# Reading a minibinder interface on an XRE-family regulator

The surface covered by the binder is a largely hydrophobic patch, formed by helices and neighbouring loops and edged with charged side chains. It belongs to the target, an XRE-family transcriptional regulator from Dyadobacter, whose sequence here may be just one domain of the protein.

Target sequence: MGLAIWGFQKAAKFVKSLKNKHTMTDFGSNFRKLREWAGLSQEALGASLNVSASVINRIENNKRRLDIQILQNLANALQLDVALVVAVMFKGKSALPKQRAEKALPVPA

Starting minibinder, 74 residues: QSSSSSSRRRIIKIILLVALEDTPPEIKDEGDFIEYYSEYLYQFNINISTDELRRFIRENPELWRAFERYLRRQ

Here is the predicted structure of the unmutated complex.
Amino acid sequence: MGLAIWGFQKAAKFVKSLKNKHTMTDFGSNFRKLREWAGLSQEALGASLNVSASVINRIENNKRRLDIQILQNLANALQLDVALVVAVMFKGKSALPKQRAEKALPVPA
Amino acid sequence: QSSSSSSRRRIIKIILLVALEDTPPEIKDEGDFIEYYSEYLYQFNINISTDELRRFIRENPELWRAFERYLRRQ
């Protein structure tokens, strides 16, 4: 470890302070908004993601963290660019087009 | 099975780019940046060491340029 003890303690307090001050984005709420925009029940989305409806419910209520596999599977199931899915998780419905048929972001090769 | 590692790296890159748009002004150097975004990725259930994250960012010039633009605004 190249950091002094004071420097390490400062870094840990710094990150904790930022986490408290910048309350985590409500990923569960935004996940739910995406599901509702797609017109899917928790059961139907769970089937598409190969998880139970209970898992979907826990994600939407912030009782379970998102992970990369769920994000990837969600993008595939909804036929959306994963970049759009991530943008929705951070920004909510404002990142979505008003109509489902429009792609928001192309994926570069 | 194919491309899952590539897809994982792409999603991590996207998460960091979107999150960087709202980087707190308290982030003032590379060390702060690495510590903050290691914790940020943990919230997506991504365990990445600070050394791994540093290498990842250095391997992705788009991320490094975005961070440099952030620092110039400070």

All structures and binding outcomes here come from computation, and none has been measured. Each candidate is made from the best design so far, called the parent, and compared with it. Edits are always to the binder.

## The second helix and the edge of the first

Y40->W, in the binder's second helix, leaves predicted affinity essentially unchanged. Tyrosine rests on target F90, and tryptophan also reaches target H22 and F27. The larger ring fits, but its extra reach brings no evident benefit, so the starting design remains the parent.

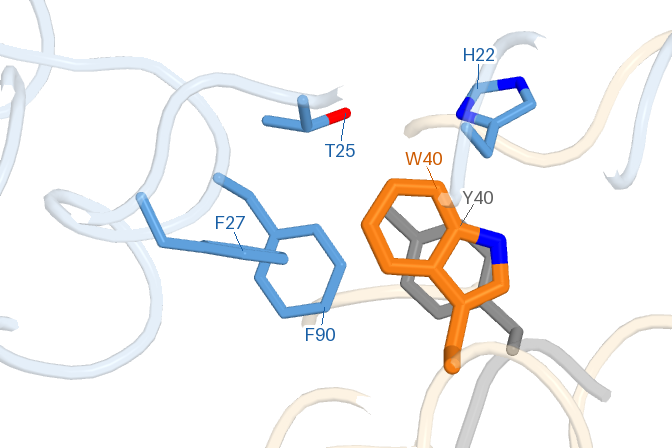
Y40->W beside target H22, F27 and F90, with the old side chain gray, the new one orange and target residues blue. Only one of the repeated predictions is pictured each time, with dashes for its possible hydrogen bonds; the discussion ignores those that don't recur across predictions.

With R10->A, in the first helix, predicted affinity holds steady. Arginine forms a salt bridge with target D81, whereas alanine makes no lasting contact. The bridge seems dispensable, as is common when water competes for both charges. The parent keeps R10.

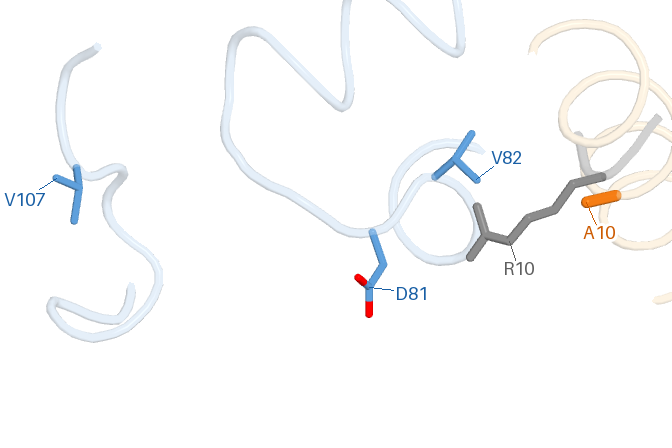
R10->A near target D81 and V82.

Pairing E35->Q with Q43->L in the second helix makes little difference to predicted affinity. Either residue at position 35 only grazes target V15. Glutamine 43 brushes target K19, M24, R65 and L66, and leucine is similarly loose against target T23, R65 and L66. Neither edit gains a firm contact, and neither is kept.

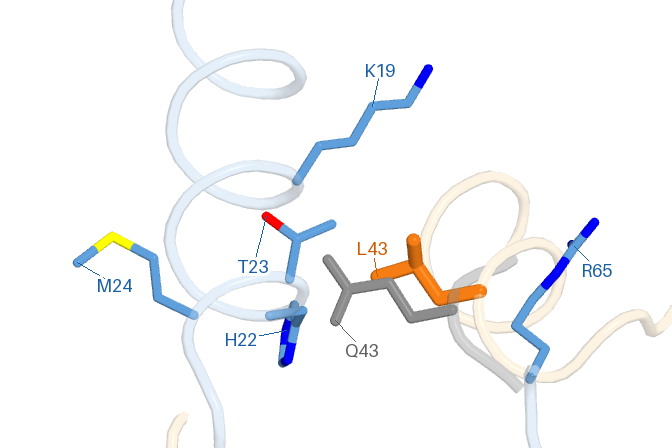
Q43->L among target K19, T23, M24 and R65.

Q43->H increases predicted affinity. In place of glutamine's glancing contacts, histidine settles against target F27. Binder Y40 now meets F27 too, and binder N45 gains a hydrogen bond to target R65, although binder E26 leaves target F14. A flat ring may suit this aromatic neighbour better than glutamine or leucine does. This candidate becomes the parent.

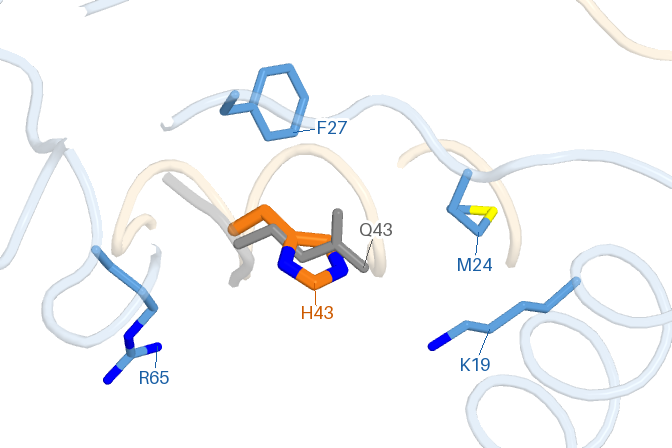
Q43->H with target M24, F27 and R65.

## Along the second helix toward target R65

Predicted affinity decreases with Y36->N. Tyrosine lies against target L18, while the shorter, polar asparagine only skims target S17. The binder moves, separating its P24 from target H22 and its Y40 from target F27. The ring probably helps hold this helix in position, and Y36 stays.

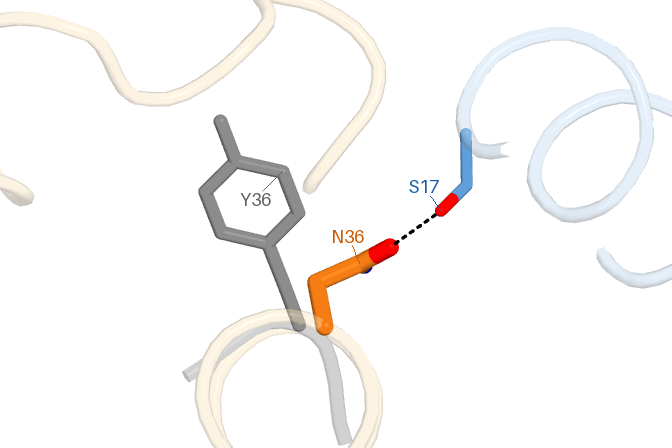
Y36->N near target S17, with the old binder overlaid on the new pose.

E35->R has no appreciable effect on predicted affinity. Glutamate has no stable partner in this parent, while arginine stretches to target A11 and F14. With glutamine also tolerated in the earlier pair, position 35 looks permissive. The edit is set aside.

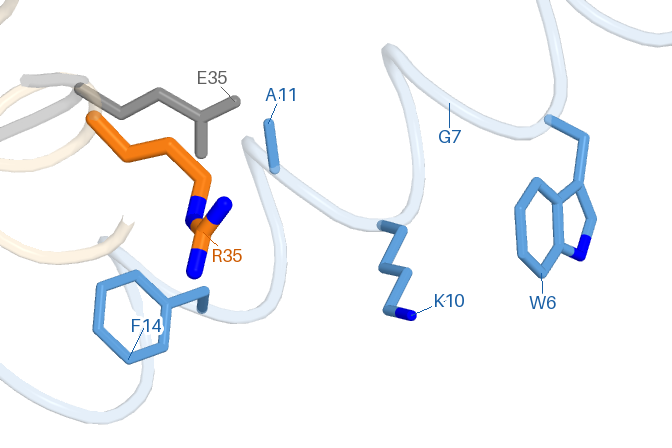
E35->R beside target A11 and F14.

The candidate carrying Y42->A shows a decrease in predicted affinity. Tyrosine both leans on target R65 and makes a backbone hydrogen bond to it, but alanine hardly reaches that residue. Binder Y40 also loses target F27. Gains elsewhere, including a salt bridge from binder E39 to target K19, evidently do not compensate, and the parent stands.

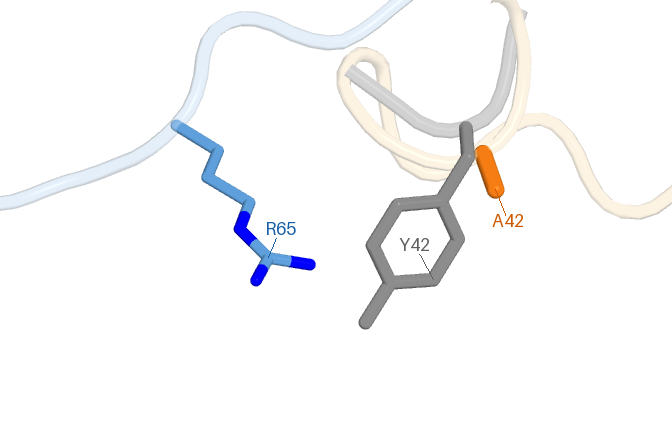
Y42->A next to target R65.

Y42->R also decreases predicted affinity. The backbone hydrogen bond to target R65 survives, but the side-chain packing does not. Binder N45 loses its hydrogen bond to R65 and its contact with target D67, and binder Y40 again parts from target F27. The inference is that the ring matters, since aromatic faces pair well with arginine. Y42 is retained.

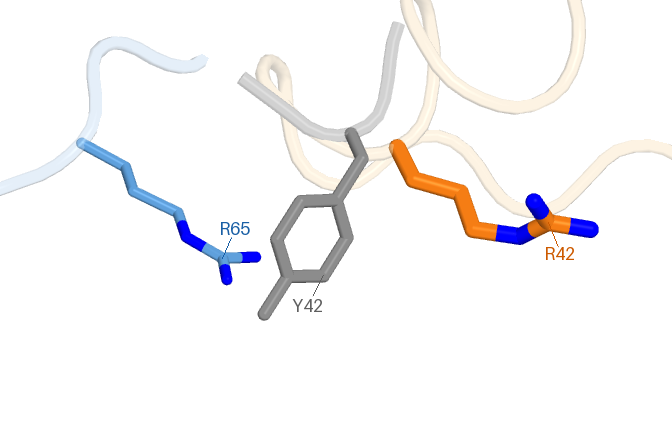
Y42->R next to target R65.

## Around target V86, I68 and F90

In the first helix, I14->W decreases predicted affinity. Isoleucine covers target A83 and V86, but tryptophan holds only A83. Binder I27 gains target L18 and binder E39 bridges to target K19, without making up the difference. The broad, rigid ring may fit this spot poorly, and it is dropped.

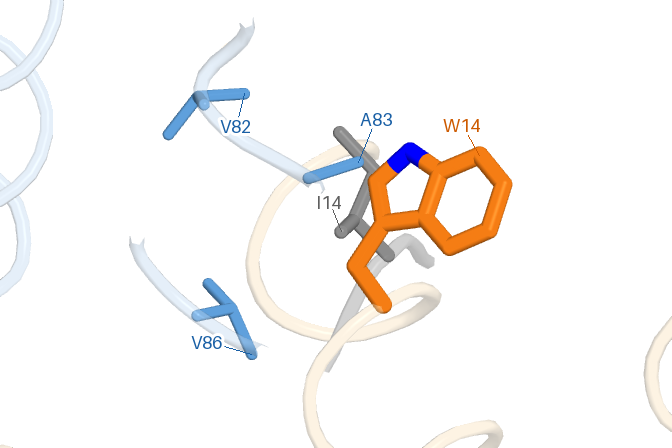
I14->W over target V82, A83 and V86.

Predicted affinity stays level with I46->V, in the loop after the second helix. Both side chains rest on target I68, so the carbon removed appears unnecessary. New contacts with target F14, V15 and L18 elsewhere bring no clear advantage, and the parent is unchanged.

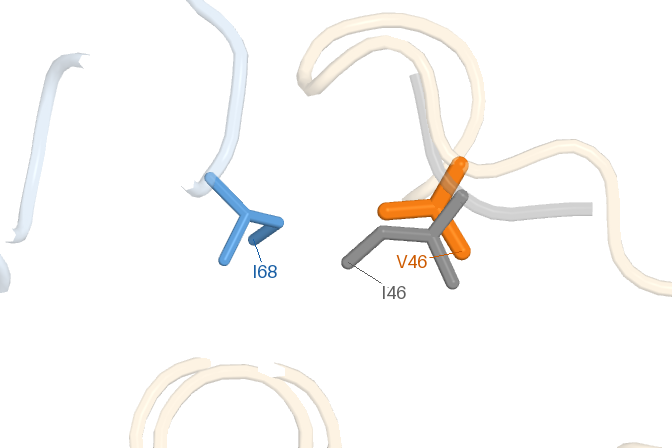
I46->V against target I68.

For I11->F, in the first helix, predicted affinity decreases. Isoleucine sits between target I68 and V82, and phenylalanine keeps both while adding target L71 and Q72. These contacts do not explain the loss, though crowding is possible. Touching more residues need not mean a better fit, and I11 stays.

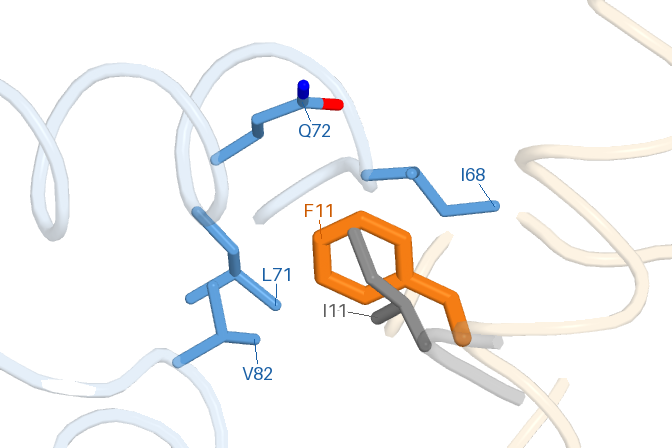
I11->F among target I68, L71, Q72 and V82.

F44->Y, in the second helix, decreases predicted affinity. Phenylalanine nests among target F27, L66, L71, M89 and F90, of which tyrosine retains only F27 and F90. The binder resettles, its V18 trading target V86 for K91, its A19 leaving target F90 and its P24 leaving target L18. This hydrophobic pocket probably has neither room nor a good partner for a hydroxyl. The parent keeps F44.

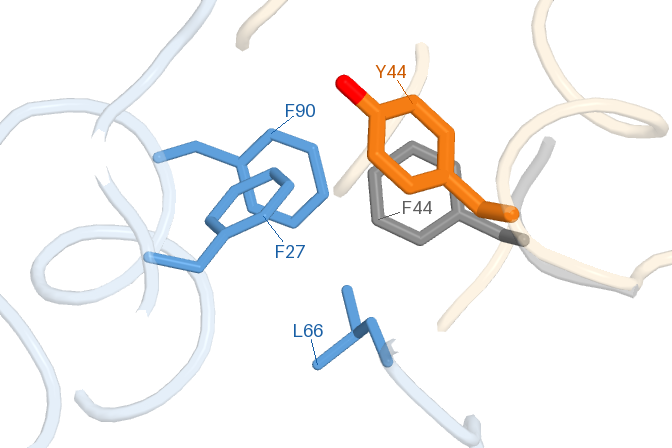
F44->Y with target F27, L66 and F90, the old binder superimposed on the new pose.

## The connecting loop and the helix faces

P24->E, in the loop between the first two helices, leaves predicted affinity much as it was. Proline touches target L18 and H22, while glutamate has no persistent contact. The binder also moves, and its Y36 comes away from target L18. These contacts seem expendable here, which cautions against crediting Y36's importance to L18 alone. The edit is not adopted.

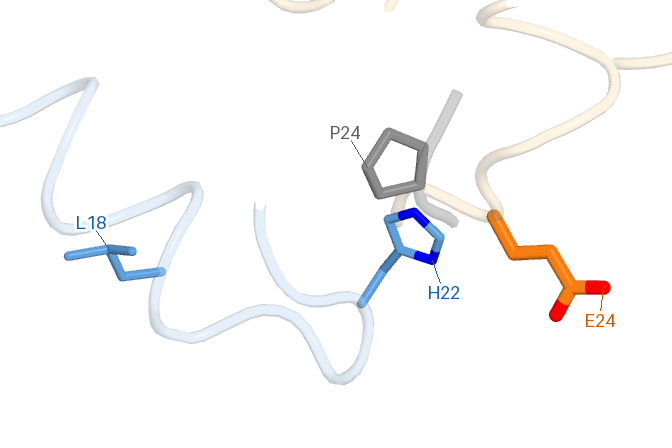
P24->E near target L18 and H22.

Predicted affinity decreases with I15->L, in the first helix. Both isomers contact target V86 and F90, so the partners offer no explanation. The position of the side-chain branch may affect how closely they fit. I15 remains.

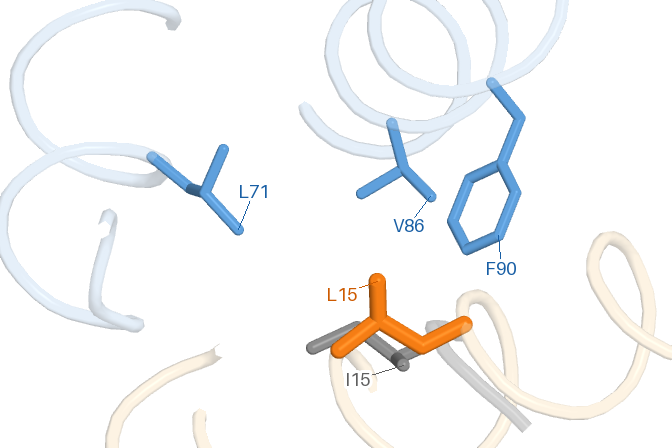
I15->L beside target L71, V86 and F90.

Together, the loop edit I27->A and the second-helix edit Y42->S decrease predicted affinity. Alanine gives up isoleucine's contact with target F14. Serine keeps the backbone hydrogen bond to target R65 but loses the ring's packing. Binder P24 also leaves target L18 and H22, and binder N45 leaves target D67. The two effects cannot be separated, though the result agrees with the other replacements of Y42. Both edits are discarded.

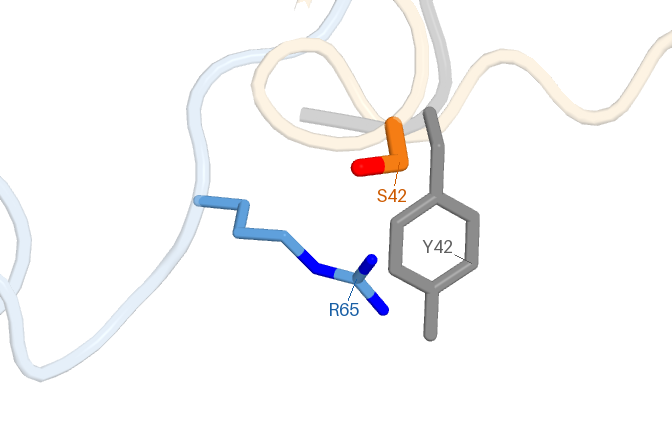
Y42->S next to target R65.

Combining F44->Q with D51->N, in the third helix, decreases predicted affinity sharply. Glutamine hydrogen-bonds to target H22 and still touches F90, but abandons the rest of phenylalanine's pocket. The binder repositions, with its A19 and P24 losing their partners and its Y40 and H43 meeting target L18. Neither residue at position 51 engages the target. Given the tyrosine result, losing F44 is the likelier cause, though this candidate does not isolate it. The parent stands.

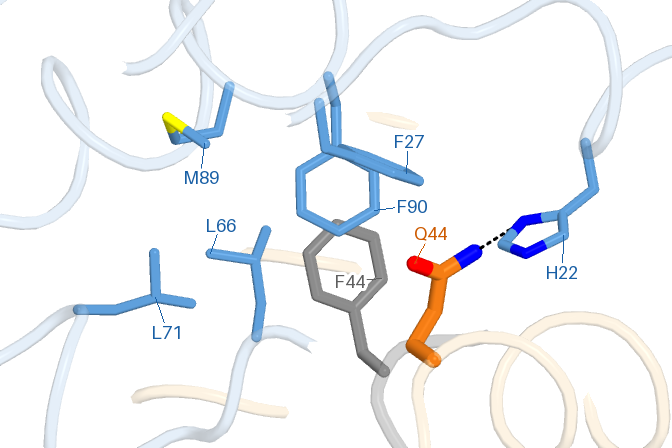
F44->Q with target H22, F27, L66, L71, M89 and F90.

## The target's helical face and its neighbours

V18->N, in the first helix, increases predicted affinity. Valine contacts target V86 and F90, and asparagine keeps only F90, with no new hydrogen bond evident. The contacts therefore leave the gain unexplained, although a polar amide might suit a partly exposed spot near target K91. This candidate is the new parent.

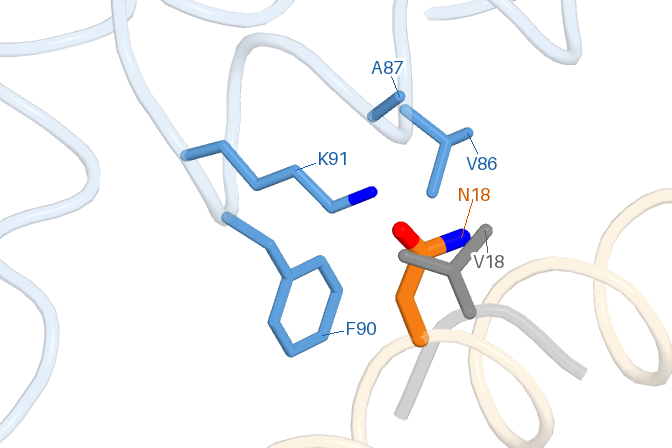
V18->N near target V86, A87, F90 and K91.

With the loop edit I46->M, predicted affinity decreases. Methionine touches target I68 just as isoleucine does, so the contacts show no cause. Since valine is tolerated, the site may prefer a compact, beta-branched side chain to a long, flexible one. I46 is kept.

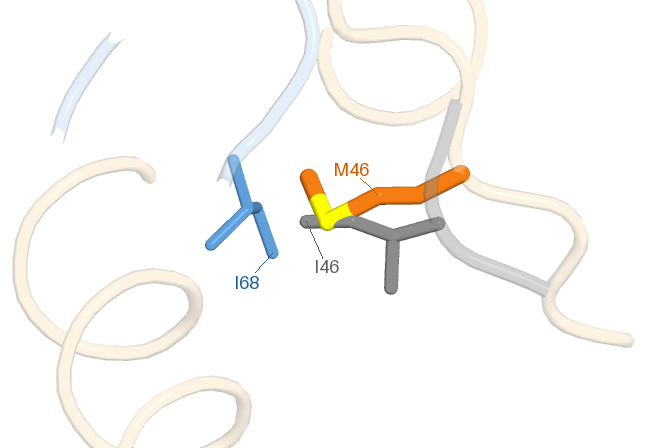
I46->M against target I68.

Made together, I14->L in the first helix and Y40->I in the second increase predicted affinity. Leucine 14 adds target V82 to isoleucine's partners, A83 and V86. Isoleucine 40 keeps tyrosine's contacts with target M24 and F90 but gives up F27. Elsewhere, binder D22 gains a hydrogen bond to target T25, binder H43 meets target M24, and binder F44 picks up target M89. The helices may seat more closely, but neither edit can be credited alone. Both are carried forward.

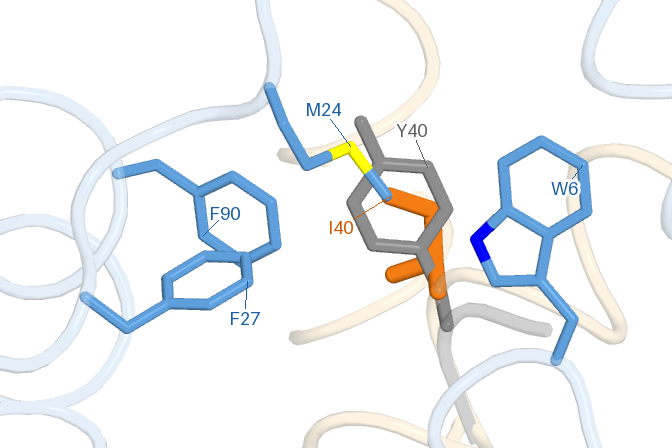
Y40->I among target M24, F27 and F90.

## What this target wants

The best design overall carries I14->L, V18->N, Y40->I and Q43->H. Its predicted affinity is far higher than that of the starting design, and its interface is modelled with confidence.

Final sequence: QSSSSSSRRRIIKLILLNALEDTPPEIKDEGDFIEYYSEILYHFNINISTDELRRFIRENPELWRAFERYLRRQ

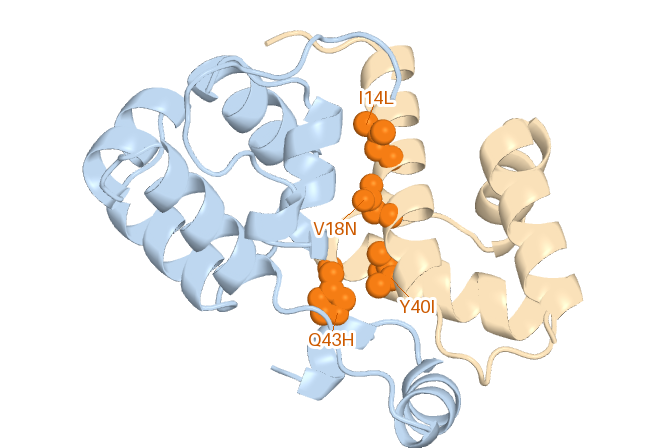
The final complex, with the target pale blue, the binder pale orange and side chains that differ from the start shown as orange spheres.

The predictions favor a hydrophobic centre built on binder F44, filling the pocket of target F27, L66, L71, M89 and F90. Around it they favor aliphatic side chains of moderate size: binder I11 against target I68 and V82, binder I15 against target F90, and isoleucine or valine at binder position 46 against target I68. Binder L14 and I40 are favored as a pair, covering target V82, A83 and V86 on one side and M24 and F90 on the other.

Toward the edges, the predictions favor rings at binder Y36, at Y42 beside target R65, and at H43 beside target F27, along with a small polar asparagine at binder position 18. Binder positions 10, 24 and 35 appear tolerant of the changes tried.

They disfavor polar groups at binder position 44, bulky aromatics at 11 and 14, leucine at 15, methionine at 46, and removing the rings at 36 and 42. On this surface, the shape of a side chain appears to guide predicted affinity better than the number of residues it touches.